# Fitting a minibinder to a JAB domain protein

A tryptophan on one of the target's helices marked the centre of this site, with a tyrosine nearby and charged side chains around the rim. The target was a JAB domain-containing protein from Bacillota, and the binder was a 71-residue helical miniprotein. All structures and binding outcomes described here came from computational prediction, not from measurement.

Target sequence: MIIDIGNKKIKINNDTLIPIYDYRQIRPNDCEAGGMLIGSIIRNSNDIVIEDLTLPIKEDIRSRVKYVRSEKHNELLEQKWIESQYTKMYFGEWHTHPQNNPFPSSQDIINWMNLMKKSKTEAEILVFLIAGNSSFKVWIGDRKRKTIHQIYGGDYSEFKMVR

Starting binder: MDIREEHVEFLYRRFGSDEEIRRALEEFRRARSPEERKRALEPLARVFFRKEINGFPYRIFYELYDAVSSA

This is the structural model for those sequences.
Amino acid sequence: MIIDIGNKKIKINNDTLIPIYDYRQIRPNDCEAGGMLIGSIIRNSNDIVIEDLTLPIKEDIRSRVKYVRSEKHNELLEQKWIESQYTKMYFGEWHTHPQNNPFPSSQDIINWMNLMKKSKTEAEILVFLIAGNSSFKVWIGDRKRKTIHQIYGGDYSEFKMVR
Amino acid sequence: MDIREEHVEFLYRRFGSDEEIRRALEEFRRARSPEERKRALEPLARVFFRKEINGFPYRIFYELYDAVSSA
């Protein structure tokens, strides 16, 4: 999908959405899942492509209503950066909610603000995705202005991951 | 000064007080062939990544890779 935010476009590849869709908390005991959103800046452009991600690992803390990404994901990020010939970088986070239609908790907002303040990337914005069971939503964080706002909301039928 | 030397000089000025970074930069500058420079770039990149530098310069590393691939 492509989202126009005025001064740039953010593309999220369907192949990136498929693993997130598969991690939905459909069954009562399914734990929250999450990881990093990884992408690149289009050469000679401000446009961003989210084209990769990290997936849950055993070091993560996962429960029905909680996901805490282990710092060990930084090792996955390092490897993806090097293997992409230094083109892929950290652009944000994804995680699931057990709700059909997700919205960020107070803790999600606090975590996103901390990421915007402390992330080592030179990216000026971060992208946050929450996947509910019926729909998903995307936010951006502007690191300079310290603002977060929703830029997308839709259901999975738009992306051919549901028949 | 070419783009490769400009980037190396920038990294020296800004981060050269770190002994590990300085050593990695010196090794990168001593590489003679394009293949040697590509191999030397990875240790340099890993040192920078693991230092958790604020405002990490992703663009510099892919420009360095592009420059050594074009030589």

At the start, binder residues Ala45, Phe49, Phe56, Tyr58 and Phe61 surrounded the target's Trp81, while Leu41, Ala45, Phe61, Tyr62 and Tyr65 met the target's Tyr86. Arg46 and Arg50 formed salt bridges to target Glu78, and Asp66 formed one to target Arg43. Every substitution was made in the binder, and each mutant was built on the running best and compared with it.

## The face around target Trp81

The first mutant, Ile53 to Asn with Tyr58 to Phe, was predicted to be helpful. Phe58 kept the tyrosine's contacts with target Trp81, Met89, Thr121 and Glu122, reached Lys120, and made a backbone hydrogen bond to Glu122. Ile53 had only grazed target Lys120, and Asn53 found no regular partner. Shedding a hydroxyl may have suited the ring's partly nonpolar surroundings, although neither substitution was tested alone. Both entered the running best.

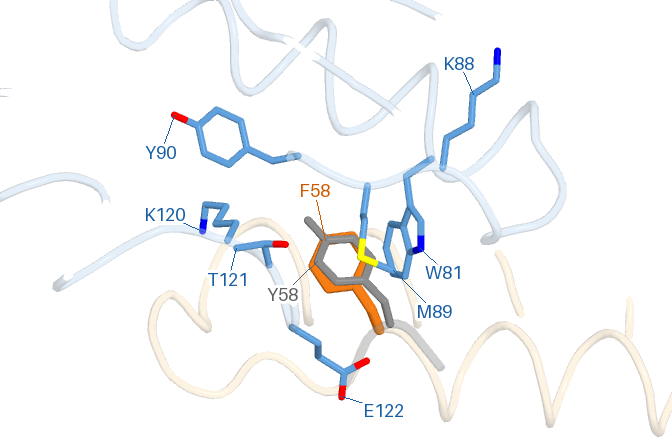
Tyr58 to Phe near target Trp81, Met89 and Glu122, with the old side chain gray, the new one orange and target residues blue. Throughout, dashed lines are the polar contacts of just the one model drawn; some don't hold up in repeat predictions, and the text doesn't count them.

Phe49 to Asn with Tyr65 to Arg was predicted to be very harmful, leaving no reliable binding mode. Phe49 had lain against target Asn74, Leu77, Glu78, Trp81 and Lys120, a broad surface that a small amide probably could not cover. Tyr65 had touched target Gln85 and Tyr86, so its loss may also have mattered.

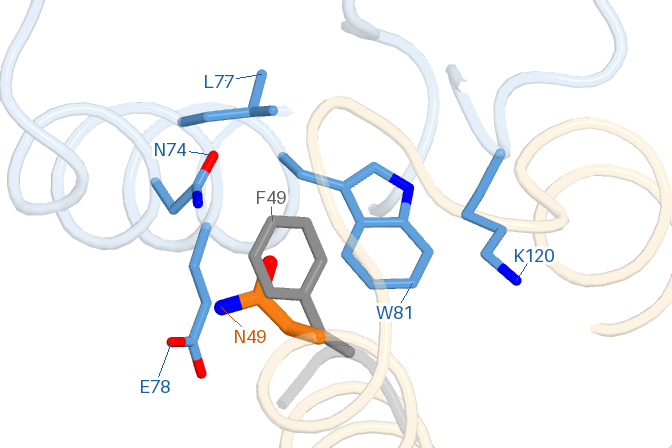
Phe49 to Asn beside target Leu77, Glu78 and Trp81.

Combining Glu42 to Asp, Arg46 to Glu and Phe61 to Ile was also predicted to be severely harmful, and the binder could not be placed with confidence. Arg46 had paired with target Glu78 and hydrogen-bonded to Gln79, so the charge reversal plausibly turned attraction into repulsion. The other substitutions altered side chains that had touched target Ile82, Trp81 and Tyr86.

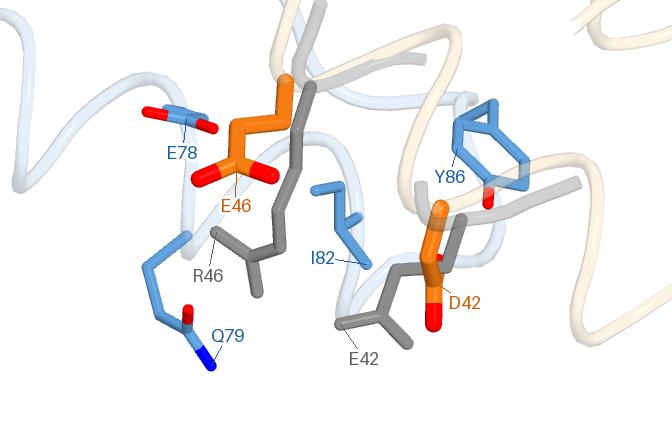
Arg46 to Glu and Glu42 to Asp, overlaid on the earlier pose near target Glu78 and Ile82.

Leu41 to Asp, Phe49 to Asn and Phe56 to His were together predicted to be highly harmful. Leu41 had rested on target Tyr86, and both phenylalanines on target Trp81. No dependable complex emerged, perhaps because polar groups are costly to bury against aromatic rings.

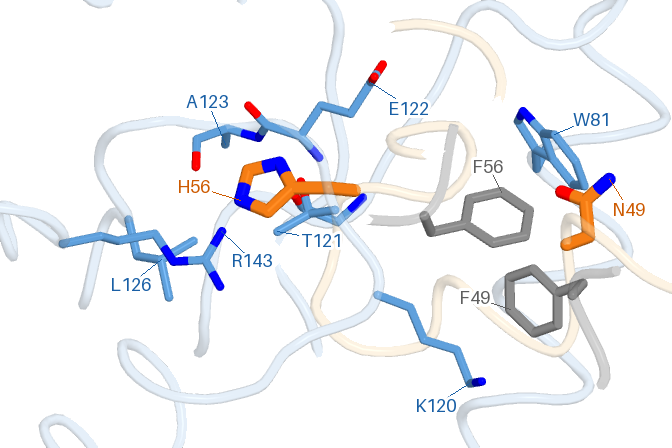
Phe49 to Asn and Phe56 to His, overlaid on the earlier pose near target Trp81 and Lys120.

Pairing Leu41 to Ala with Arg46 to Glu was predicted to be very harmful and again left the placement uncertain. Alanine offered less surface to target Tyr86, while glutamate brought a like charge toward target Glu78. The recurrence cast suspicion on Glu46 without isolating it.

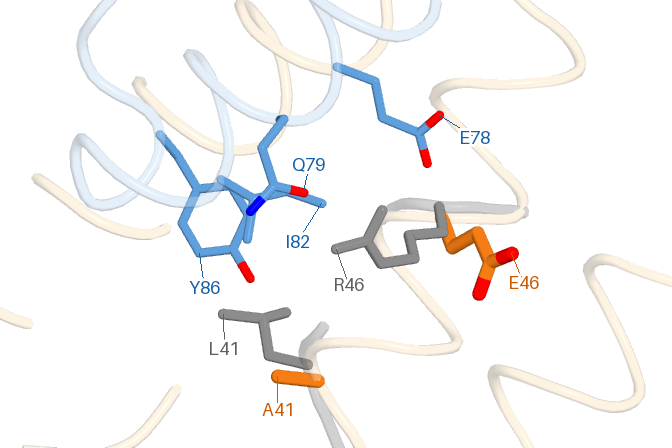
Arg46 to Glu and Leu41 to Ala, overlaid on the earlier pose near target Glu78 and Tyr86.

A mutant carrying Ala45 to Gly, Phe56 to Tyr and Phe58 to Arg was predicted to be strongly harmful. Gly45 lost target Tyr86 and only brushed Trp81, Tyr56 left Trp81, and Arg58 kept Trp81 alone among the old ring's partners. Binder Phe49 also lost target Asn74 and Lys120. The whole nonpolar cluster appeared to loosen, and glycine may also have weakened its helix.

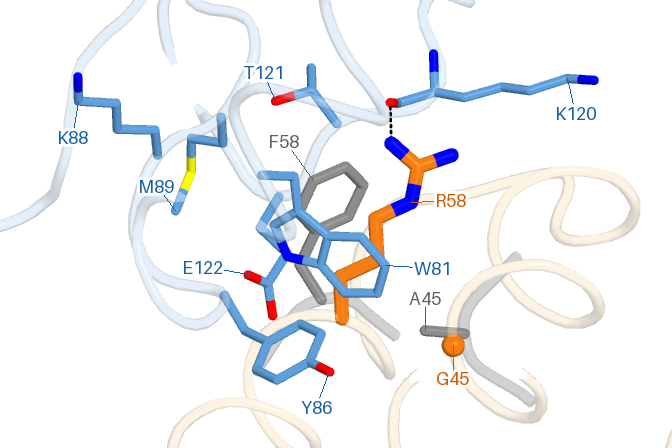
Phe58 to Arg and Ala45 to Gly near target Trp81, Tyr86 and Glu122.

Phe58 to Met with Phe61 to Ala was predicted to be very harmful, with no trustworthy docking. Both rings had touched target Trp81, and a flexible chain and a methyl group probably left too much of it uncovered.

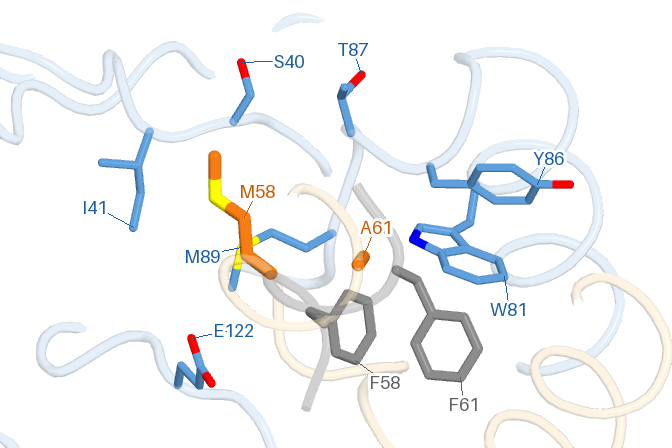
Phe58 to Met and Phe61 to Ala near target Trp81, Tyr86 and Met89.

## The polar rim and the aromatic centre

Arg46 to Leu, Arg50 to Asn and Glu52 to Asp were jointly predicted to be harmless, but the binder docked differently. Both salt bridges to target Glu78 disappeared. Leu46 instead met target Pro104, Ser105 and Ser106, Asn50 had no consistent partner, and Asp52 grazed target His149. The tie therefore did not show that the arginines were dispensable at the original site, and the running best stayed unchanged.

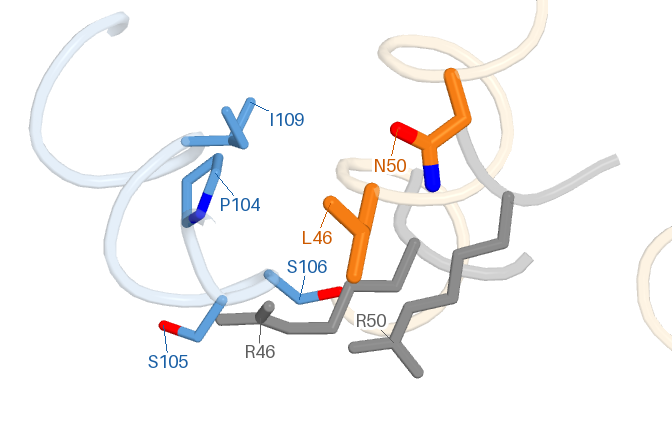
Arg46 to Leu and Arg50 to Asn near target Pro104, Ser105 and Ser106, with the old binder overlaid on the new pose.

Pro57 to His with Tyr65 to Phe was predicted to be neutral and was not kept. Phe65 still lay against target Gln85 and Tyr86 without the tyrosine's hydrogen bond to Gln85, suggesting that this bond added little. His57, like the proline, only skimmed target Glu122, and some packing by binder Arg50, Phe56 and Phe58 was lost at no evident cost.

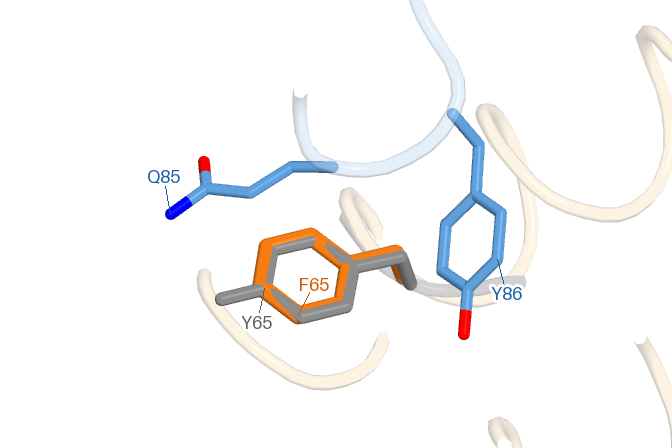
Tyr65 to Phe beside target Gln85 and Tyr86.

Phe58 to Val with Phe61 to Leu was predicted to be severely harmful, yielding no credible complex. Both replacements were nonpolar, so hydrophobicity alone seemed insufficient. Valine may have been too short to span target Trp81, Met89 and the Lys120 to Glu122 loop as Phe58 had.

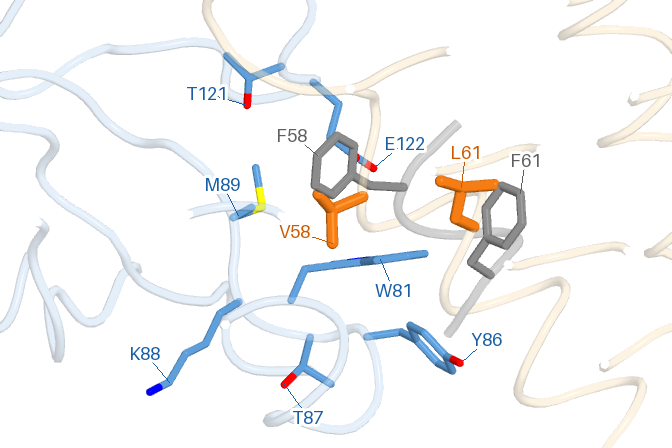
Phe58 to Val and Phe61 to Leu near target Trp81, Tyr86 and Met89.

The combination of Phe49 to Tyr, Arg50 to Phe and Glu52 to Pro was predicted to be highly harmful, and no convincing arrangement remained. It added a hydroxyl to a closely packed ring, removed a salt bridge to target Glu78 and stiffened the binder loop beside target Lys120. Any of these could have been responsible.

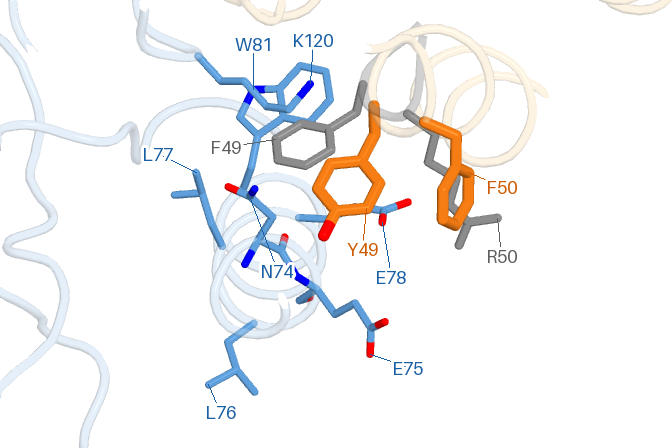
Phe49 to Tyr and Arg50 to Phe, overlaid on the earlier pose near target Leu77, Glu78 and Trp81.

Phe49 to Leu with Phe58 to Pro was likewise predicted to be very harmful, with the binding mode unresolved. Two broadly contacting rings vanished from around target Trp81, and proline, lacking an amide hydrogen, may have disrupted the backbone bond to target Glu122.

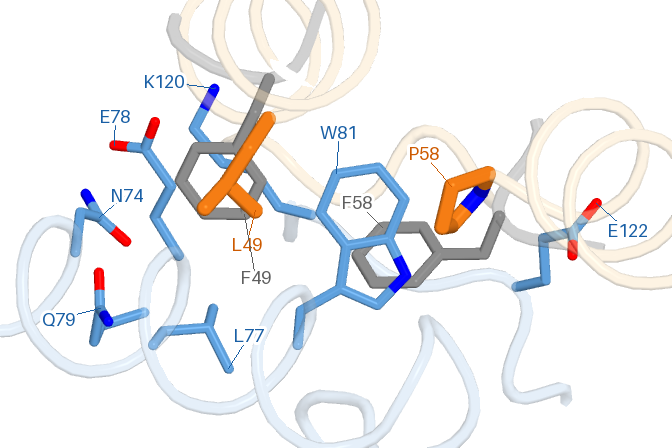
Phe49 to Leu and Phe58 to Pro, overlaid on the earlier pose near target Trp81, Lys120 and Glu122.

Leu41 to Tyr, Ala45 to Pro and Phe61 to Trp were predicted to be strongly harmful as a set, giving no reliable placement. All three original residues had touched target Tyr86. Larger rings may have crowded it, and proline probably distorted the binder's third helix.

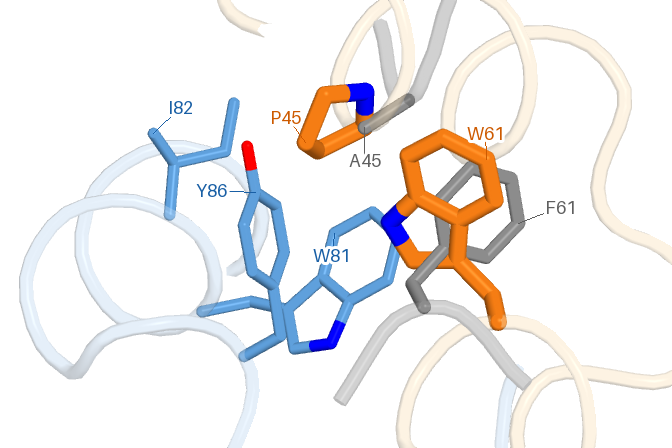
Ala45 to Pro and Phe61 to Trp, overlaid on the earlier pose near target Trp81, Ile82 and Tyr86.

## The target loops bearing Tyr86 and Glu122

Pro57 to Ile with Tyr62 to Arg was predicted to be helpful. Tyr62 had touched target Tyr86 and Thr87 and hydrogen-bonded to Arg43. Arg62 gave up that bond, kept the packing and added a salt bridge to target Glu122, while Ile57 lost the proline's faint touch on Glu122. The new charge pair plausibly outweighed packing lost by binder Arg50, Phe56 and Phe58, though its effect was not isolated. This mutant became the running best.

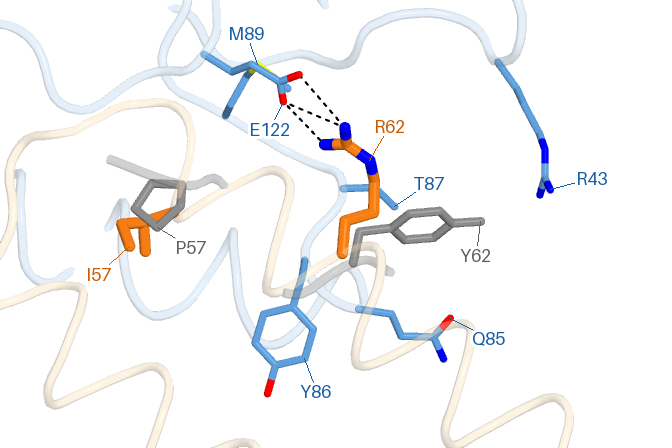
Tyr62 to Arg and Pro57 to Ile near target Tyr86, Thr87 and Glu122.

Glu52 to Thr, Asn54 to Glu and Phe61 to Val were together predicted to be helpful, and all were carried forward. Thr52 preserved a backbone hydrogen bond to target Lys120, position 54 stayed off the interface, and Val61 still touched target Trp81 and Tyr86. These contacts did not explain the gain, but they showed that position 61 could do without a ring in this setting.

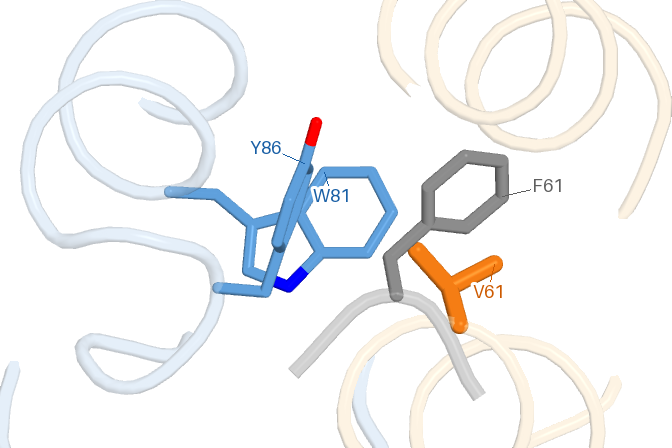
Phe61 to Val beside target Trp81 and Tyr86.

Glu35 to Ala with Gly55 to Asp was predicted to be harmful. Position 35 made no lasting contact. Asp55 pressed against target Thr121, which glycine had only skimmed, but binder Phe49 lost its packing with target Lys120, and Thr52 and Asn53 lost their hydrogen bonds to it. Renewed contacts from binder Arg46 and Arg50 to target Gln79 and Glu78 apparently did not compensate.

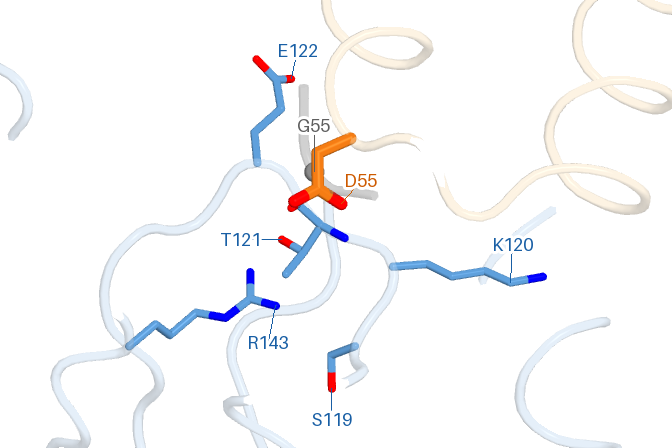
Gly55 to Asp near target Lys120, Thr121 and Glu122.

## Outlying binder positions and the start of helix 4

Ser17 to Gly, Arg29 to Ala and Ala71 to Glu were predicted to be harmless, consistent with none of these positions engaging the target before or after. They were not adopted.

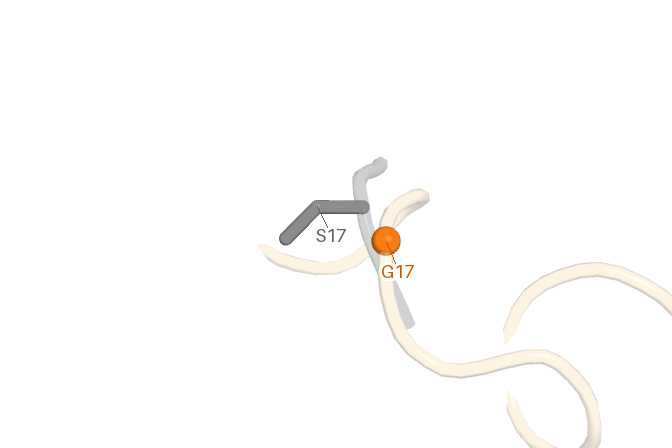
Ser17 to Gly, with no target residue close enough to be drawn.

Ser33 to Thr with Leu64 to Ile was predicted to be neutral and was also set aside. Both substitutions were conservative, and neither position held a contact with the target.

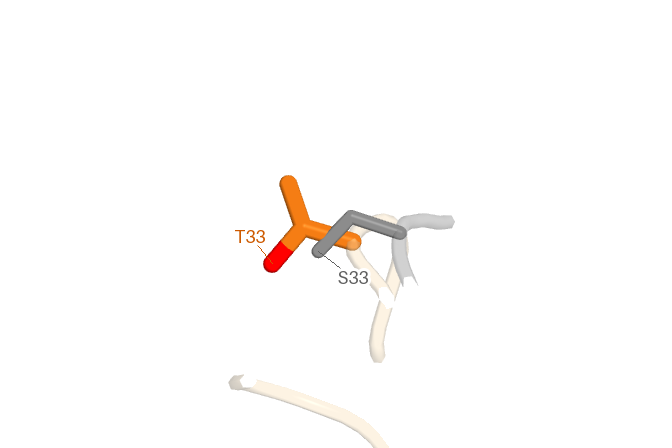
Ser33 to Thr, with no target residue within drawing range.

Ser33 to Thr with Gly55 to Asp was predicted to be harmful. Asp55 hydrogen-bonded to the backbone of target Thr121, yet the bonds from binder Thr52 and Asn53 to target Lys120 broke again, and binder Arg59 left target Glu122. Since Thr33 had been tolerated in the previous mutant, aspartate was the likely cause. Its side chain probably displaced the adjoining loop, even as Arg46 and Arg50 regained contacts.

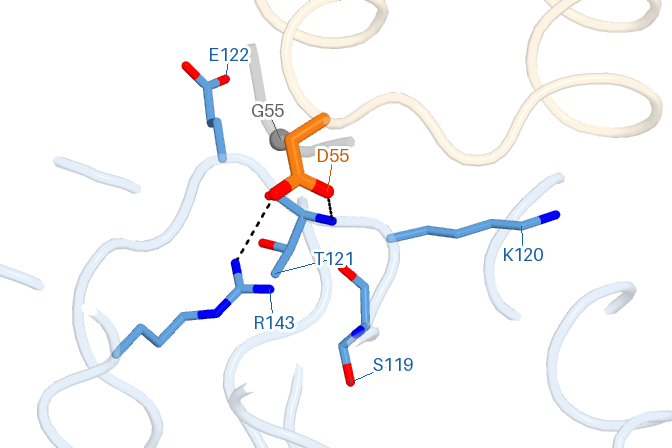
Gly55 to Asp beside target Ser119, Lys120, Thr121 and Glu122.

## What this target wanted from a binder

The best design overall carried Glu52 to Thr, Ile53 to Asn, Asn54 to Glu, Pro57 to Ile, Tyr58 to Phe, Phe61 to Val and Tyr62 to Arg. It was predicted to be a large improvement on the start, with a confidently modelled interface.

Final binder: MDIREEHVEFLYRRFGSDEEIRRALEEFRRARSPEERKRALEPLARVFFRKTNEGFIFRIVRELYDAVSSA

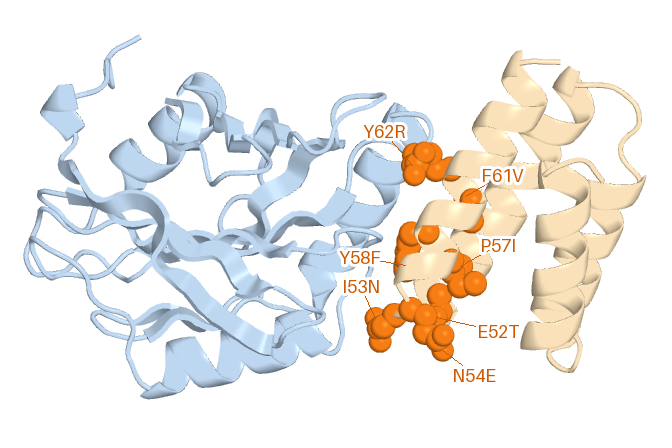
The final complex, with the target pale blue, the binder pale orange and side chains differing from the start as orange spheres.

The predictions favored a nonpolar centre over target Trp81 and Tyr86: phenylalanines at binder positions 49 and 58, supported by Leu41, Ala45 and Val61, with an aromatic ring at 65. Around it they favored complementary charges, with binder Arg46 facing target Glu78, Arg62 facing Glu122 and Asp66 facing Arg43. They also favored retaining Gly55 beside the binder loop where Thr52 and Asn53 hydrogen-bonded to target Lys120.

With the caution that these substitutions came in groups, the predictions argued against losing the rings at 49 and 58, putting glycine or proline at 45, and placing an acidic side chain at 46 or 55.